# Mutating a minibinder against a bacterial FHA domain-containing protein

Target, a bacterial FHA domain-containing protein: MVMSLRVGHRRYVLAYGLNTIGRDPEPTVCLNDSSVSRAHARITIKDGQATVEDLQSKNGTTVQNQPIDGPTVLADGDEIEFGHVKSWFIIEASDDPPTTTHL

Starting binder: QTLKERLGKLEEAAQEDRNEYVLLANKLQYDLMKKFDGDEKKIREAYLKAAEEIVKKKGYKDPELVLKAFERRFEDMIKAGGFKPSFFPGFYNQ

Modelled complex:
């Protein structure tokens, strides 16, 4: 099972545990848009689920067009907006989690 | 090609490298959790050793940065609550 964010044509695979979303060069997901705060939001993957929370961003975070003010559980296909940047939370079934390596 | 097109291609290549090592880290954490039944010390030792080997083999553009990213992913998992079967998507108590 692979969880990701889709932003336009780009796909950001999410790590187990904490994923920081922001404009800063070092967040787990770097969104280069002036409406996105440097440390804007966090998606946590644990307990078989994903939750998003806003990190007191300047322009806020929405899920399915509703502003969030605390940890919010994500469902497959949910639209998440970080400032003015639209994204979609995607869950993909996989028989073998790493499918692109031949170590 | 224009400067904008060249920069876009470079960003896409970096994006694919990021997605690859995140997928590898996720699988490694999952496999080691199963192997060591949540023993964090054993998992950490095996994970860091495997991460070093992956970085040596894959030929990443910046191998030190990728190794630090593997370490960051492990610490982020610990901060989220550590290694339990129920913490992994699609993995439940046996």

Nothing here is measured in a lab: every structure and every outcome is a computed prediction.

## 1. N19W/S86R

The first candidate carries N19W/S86R. Binder N19, in helix 1, hydrogen-bonds to the backbone of target R11 and V13, while loop residue S86 pairs its backbone with that of target D47. Predicted binding is greatly diminished, and the starting binder remains the parent sequence.

The candidate cannot be placed reliably on the target. Tryptophan probably cannot reproduce asparagine's two backbone bonds, although S86R may share the blame.

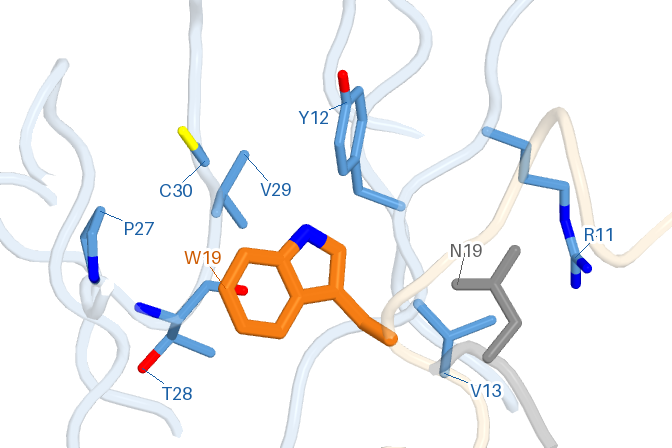
N19W near target R11, Y12 and V13, with the variant laid onto the earlier pose (old side chain gray, new one orange, target residues blue). Throughout, dashed lines are the polar contacts of just the one model drawn; the description keeps to bonds found in a majority of the models.

## 2. R18F/R72K

Binder R18 lies against target Y12 and T28 and hydrogen-bonds to the V13 and T28 backbone; R72, in helix 3, grazes target E26. With R18F/R72K, predicted binding is weaker than that of the parent sequence, which is kept.

F18 only brushes target T28, and K72 has no lasting contact. The binder shifts, and its Q15 loses a bond to target R11. A phenyl ring cannot donate arginine's hydrogen bonds, which may explain the loss.

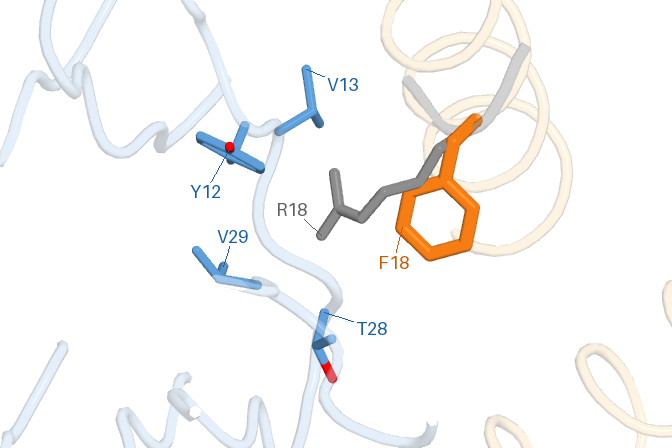
R18F beside target Y12, V13, T28 and V29.

## 3. D76N/P89K

Binder D76, in helix 3, rests on target L18, and loop residue P89 on target Y16. If the binder acquires D76N/P89K, the complex is expected to be less stable, so the parent sequence stands.

N76 leaves the target, and K89 only skims target D47 and G48. Binder F87 gains target Y16, but the binder moves and helix 1 loses contacts with target R10, R11 and Y12. Those distant losses may matter most.

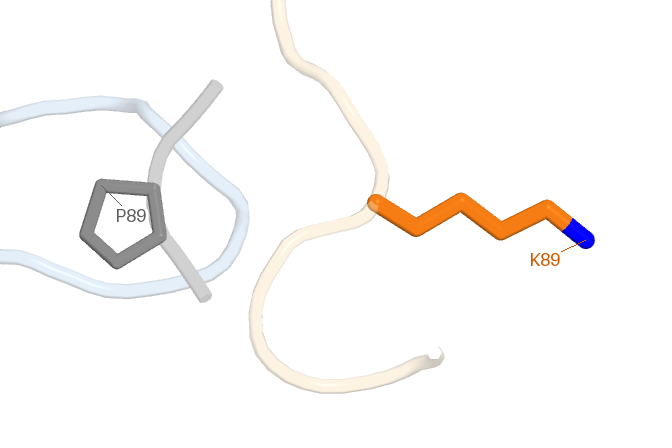
P89K, with the old binder laid onto the new pose and no target residue close enough to draw.

## 4. V22E/A80E

Binder V22 sits against target V13 and A15. A80 covers target G17 and L18, and its backbone bonds to target K46. The predicted binding outlook for V22E/A80E is strongly negative, and neither mutation is kept.

No dependable binding arrangement emerges. Both mutations put a charge where a small nonpolar group fitted, and shielding a carboxylate from water without a partner is generally costly.

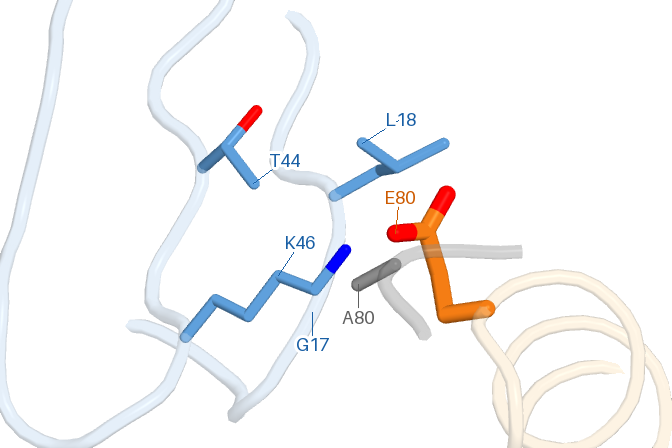
A80E near target G17, L18, T44 and K46.

## 5. N26M/A80E

This candidate pairs A80E, at the target G17/L18 patch, with N26M. Binder N26 hydrogen-bonds to the backbone of target L14 and Y16 and touches A15 and Y16. In the prediction, it engages the target less strongly than the parent sequence and is dropped.

M26 keeps the packing but loses both hydrogen bonds, a plausible cost. E80 reaches target T44 but loses the K46 bond, and binder K79 leaves target L18. Since A80E permits a defined complex here, V22E probably contributed to candidate 4's larger loss.

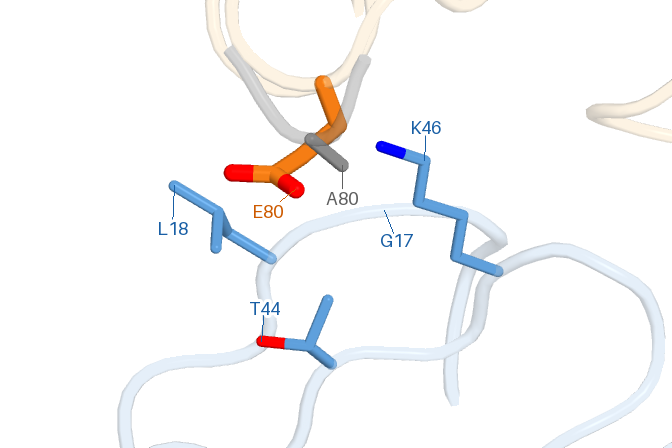
A80E among target G17, L18, T44 and K46.

## 6. E11L/V22L

Next is E11L/V22L. Binder E11 forms a salt bridge with target R10, and V22 fits against target V13 and A15. Predicted binding is diminished, leaving the parent sequence unchanged.

L11 makes no lasting contact, L22 holds only target V13, and the binder shifts. Leucine cannot pair with a charge, and it may be too large for valine's place; either could be responsible.

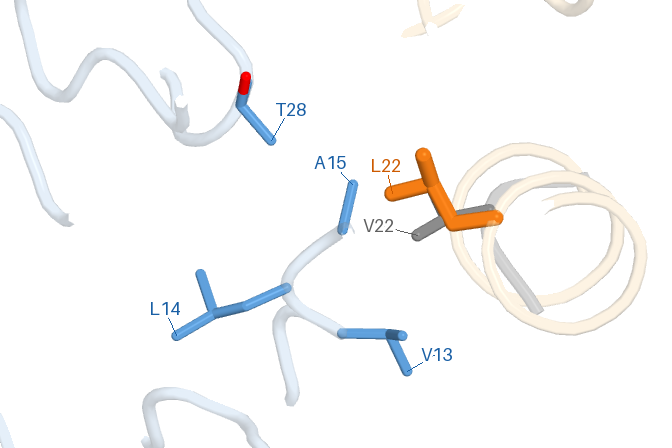
V22L beside target V13, L14, A15 and T28.

## 7. K79E/P89K

Binder K79 leans on target L18, and P89 on target Y16. For K79E/P89K, predicted binding is stronger than that of the parent sequence, and this candidate takes its place.

E79 still touches target L18. K89 meets target D47 and pairs its backbone with G48, while binder S86 and F87 gain bonds to target D47, and F87 reaches Y16. Replacing proline frees a backbone NH, which may help the loop settle. Yet candidate 3 also carried P89K, so its effect appears to depend on the accompanying mutation.

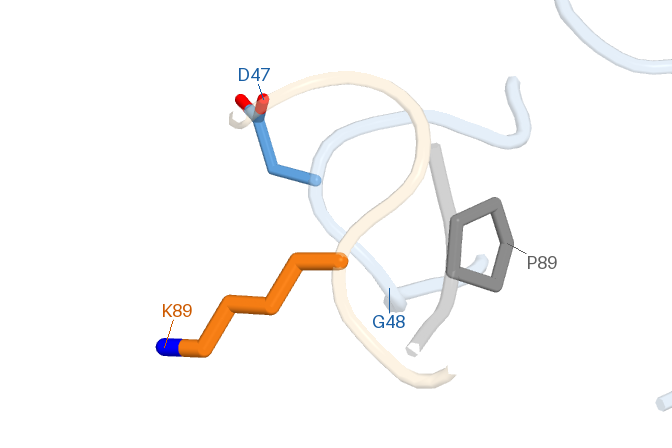
P89K near target D47 and G48, with the old binder laid onto the new pose.

## 8. E11Q/R18L

In the new parent sequence, E11 has no persistent contact, while R18 touches target Y12 and bonds to the V13 backbone. Should the binder acquire E11Q/R18L, the modelled complex becomes less stable, so both are discarded.

Q11 brushes target P25, P27 and C30, binder R73 gains target A15, and L18 of the binder loses contact altogether. As in candidate 2, a nonpolar replacement for R18 forfeits backbone bonding, the likelier cause.

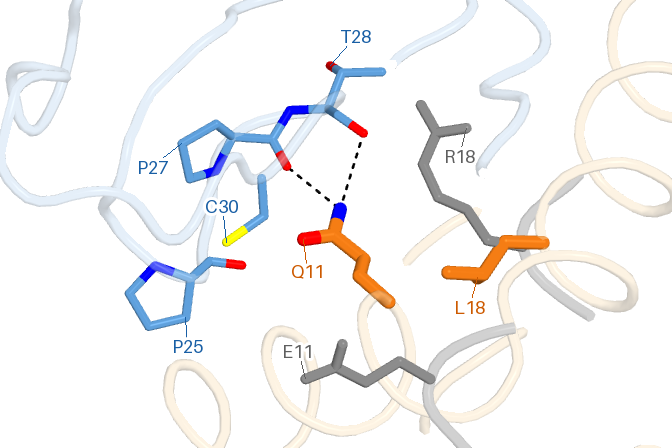
E11Q/R18L near target P25, P27, T28 and C30, with the old binder laid onto the new pose.

## 9. D76N/F91L

Binder D76 now touches target L18 and pairs with its backbone; loop residue F91 lies against target M1 and Y16. The computed binding outlook for D76N/F91L is negative, and the parent sequence stays.

N76 only grazes target L18, and L91 trades target M1 for G48. Binder R18 also loses its bond to target V13. Leucine may fill the ring's space poorly, but the two mutations are not separated here.

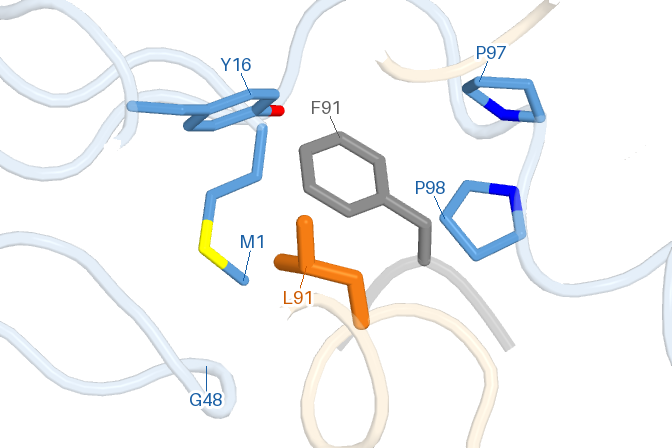
F91L among target M1, Y16, G48, P97 and P98.

## 10. K34N/F88V

Binder K34, in helix 1, has no regular target contact, whereas loop residue F88 rests against target Y16. The K34N/F88V candidate is predicted to engage the target less strongly than the parent sequence and is set aside.

Neither new residue holds the target, and binder F87 loses its backbone pairing with target D47. Valine is probably too short to reach the tyrosine and steady the loop.

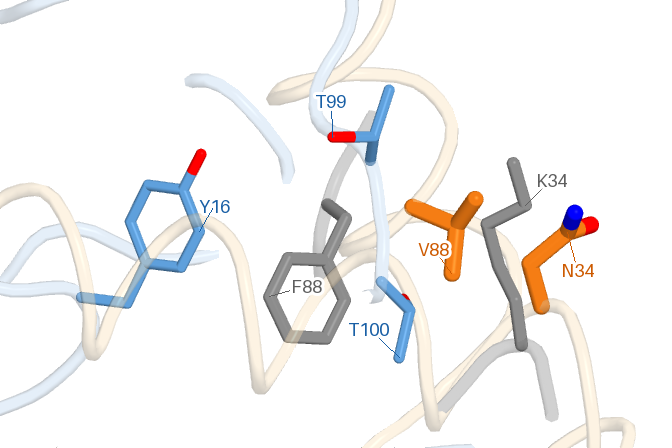
K34N/F88V, with target Y16, T99 and T100.

## 11. L24A/R73M

Here the mutations are L24A/R73M. Binder L24 makes no sustained contact, and R73, in helix 3, just reaches target A15. Predicted binding is enhanced, and both mutations enter the parent sequence.

A24 remains off the interface, while M73 settles against target A15. An uncharged, flexible chain plausibly suits that methyl group better than arginine does, though an indirect contribution from L24A cannot be excluded.

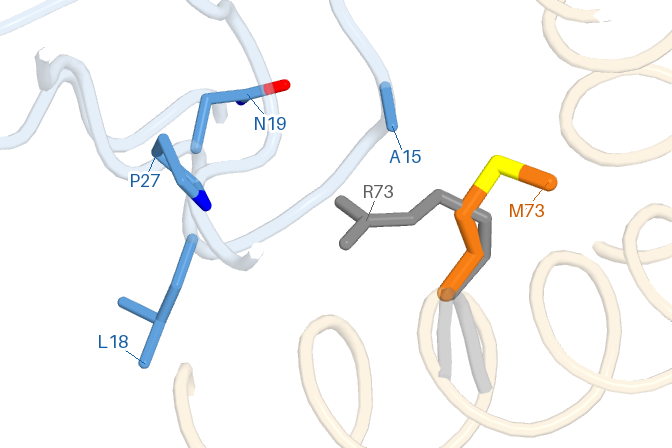
R73M near target A15, L18, N19 and P27.

## 12. E52K/I78V

Neither binder E52, in helix 2, nor I78, in helix 3, keeps contact with the target. With E52K/I78V, computed binding is stronger than that of the parent sequence, so both are carried forward.

The new residues also stay off the interface, but binder Y92 gains contact with target Y16. A subtle repacking of the binder is possible; direct contacts do not explain the gain.

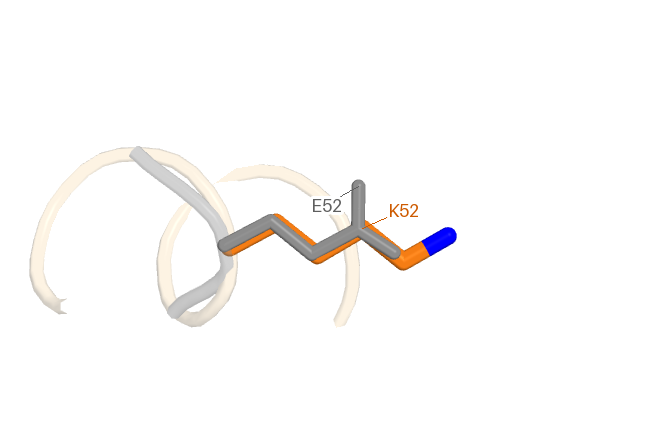
E52K, with no target residue close enough to draw.

## 13. E20D/E45K

Binder E20, in helix 1, and E45, in helix 2, both lack lasting target contacts. If the binder acquires E20D/E45K, the complex should be about as stable as before, and the parent sequence is retained.

Neither replacement engages the target. The salt bridge from binder E11 to target R10, present again in this parent sequence, disappears, suggesting that it is not essential.

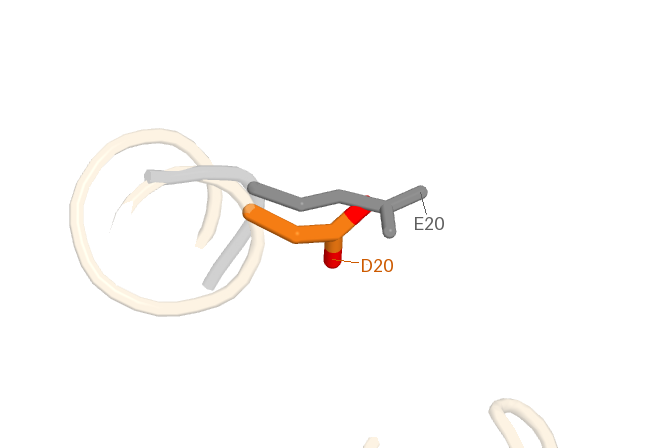
E20D, with no target residue near enough to show.

## 14. Q15F/A80K

Binder Q15 bonds to the backbone of target R11 and touches Y12; A80 lies over target G17 and L18. The predicted binding outlook for Q15F/A80K is negative, and neither is adopted.

F15 spreads across target R10, R11 and Y12 but forfeits the hydrogen bond. K80 reaches target T44 and brings its positive charge near target R42, while binder D76 loses its backbone bond and E79 its contact, both with target L18. Both long, charged replacements for A80 disturb this patch, suggesting that space is limited.

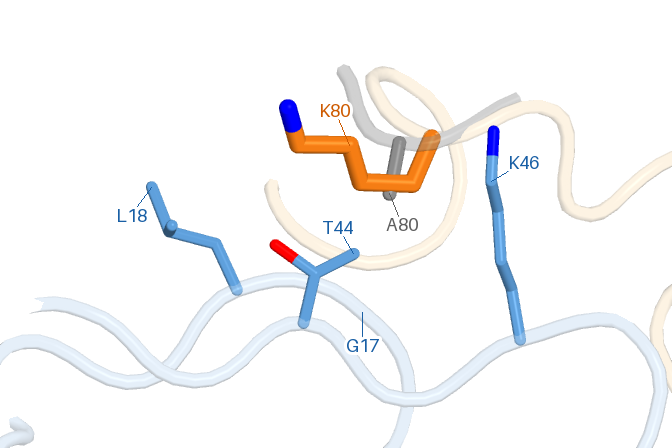
A80K among target G17, L18, T44 and K46.

## 15. E11G/N19H

Binder E11 pairs with target R10, and N19 bonds to the backbone of target R11 and V13. The E11G/N19H candidate engages the target less strongly than the parent sequence in the prediction, and is not kept.

G11 loses the salt bridge, and H19 touches target V13 without either hydrogen bond. Given candidate 13's tolerance of a missing bridge, N19H is the stronger suspect, although glycine can also loosen a helix.

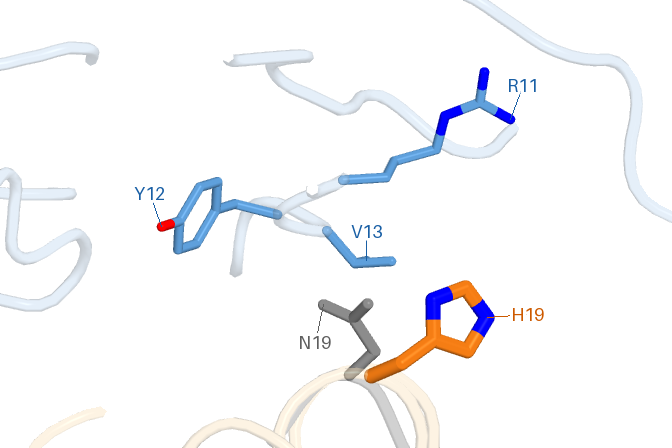
N19H beside target R11, Y12 and V13.

## 16. L28V/D76N

This candidate carries L28V/D76N. Binder L28 grazes target L103, and D76 touches target L18 and pairs with its backbone. Predicted binding is essentially unaffected, so the parent sequence remains.

V28 loses its marginal contact. N76 preserves aspartate's contacts and adds a bond to the target L18 backbone, while binder Y92 loses one to target Y16. D76N thus seems tolerable in this background, which casts suspicion on F91L in candidate 9.

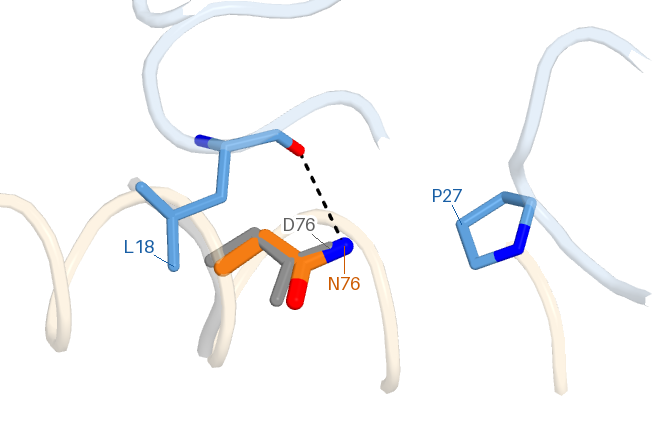
D76N near target L18 and P27.

## 17. Y30I/F88V

Binder Y30 rests on target P98, and F88 on target Y16. For Y30I/F88V, predicted binding is weaker than that of the parent sequence, which is retained.

I30 switches to target Y16, but V88 loses contact. Binder F87, K89 and Y92 lose their bonds to target D47, G48 and Y16, respectively. Both F88V candidates break the F87 pairing, supporting the inference that the ring at 88 organizes the loop.

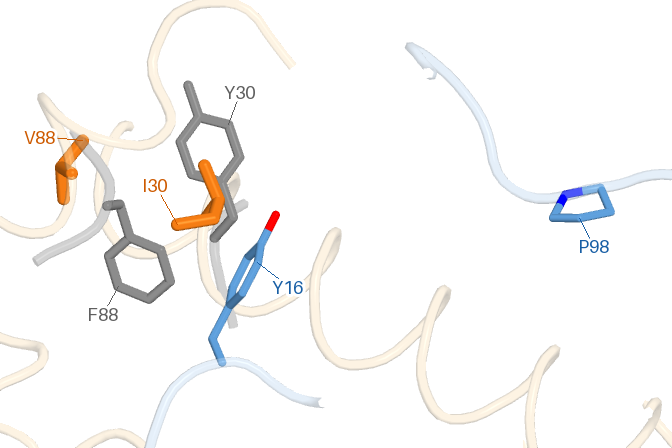
Y30I/F88V near target Y16 and P98.

## 18. D76N/K89E

Binder D76 and K89 pair their backbones with target L18 and G48, respectively. Assuming the binder acquires D76N/K89E, the modelled complex is about as stable as before, and the parent sequence stands.

N76 again adds a bond to target L18, while E89 loses contact. A small gain and loss may cancel, or both may matter little; lysine itself appears dispensable at 89.

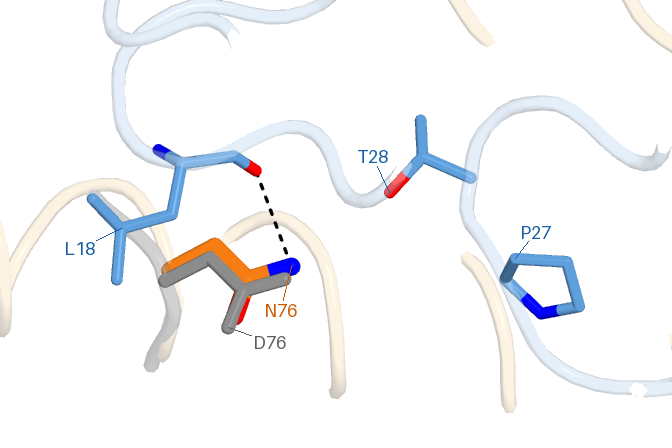
D76N beside target L18, P27 and T28.

## The final design and what the target wants

Candidate 12 is the best overall, carrying L24A/E52K/R73M/I78V/K79E/P89K. Its predicted binding is far better than the starting binder's, and its interface is modelled with confidence.

Final binder: QTLKERLGKLEEAAQEDRNEYVLAANKLQYDLMKKFDGDEKKIREAYLKAAKEIVKKKGYKDPELVLKAFERMFEDMVEAGGFKPSFFKGFYNQ

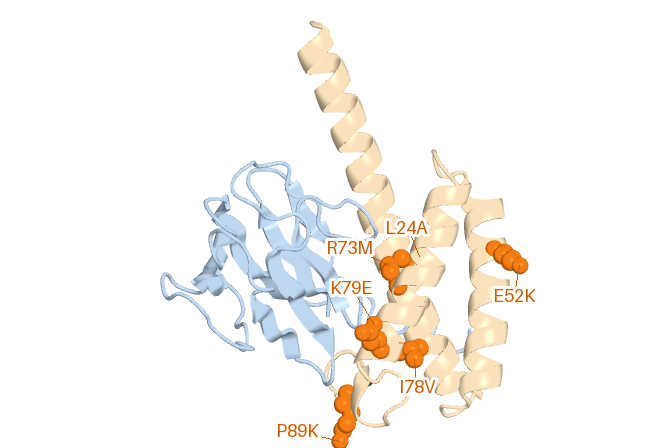
The final complex, with the target pale blue, the binder pale orange and side chains that differ from the start as orange spheres.

The predictions favor a binder that hydrogen-bonds to the target's backbone from R11 to Y16, using polar side chains along helix 1: Q15, R18, N19 and N26. Between them, compact, nonpolar V22 covers target V13, L14 and A15, with binder L23 alongside. The binder's E11 salt bridge appears secondary.

In helix 3, they favor methionines at 73 and 77 against target A15 and Y16, aspartate or asparagine at 76, and a small residue at 80 over target G17 and L18. In the binder's loop, aromatic F87, F88, F91 and Y92 surround target Y16, while backbone bonds to target D47 and G48 hold the loop alongside.

Because every mutation was tested in a pair, these preferences are inferences. The predictions argue against trading helix 1's hydrogen bonds for hydrophobic bulk, adding size or charge at binder positions 22 and 80, and shrinking the rings at 88 and 91.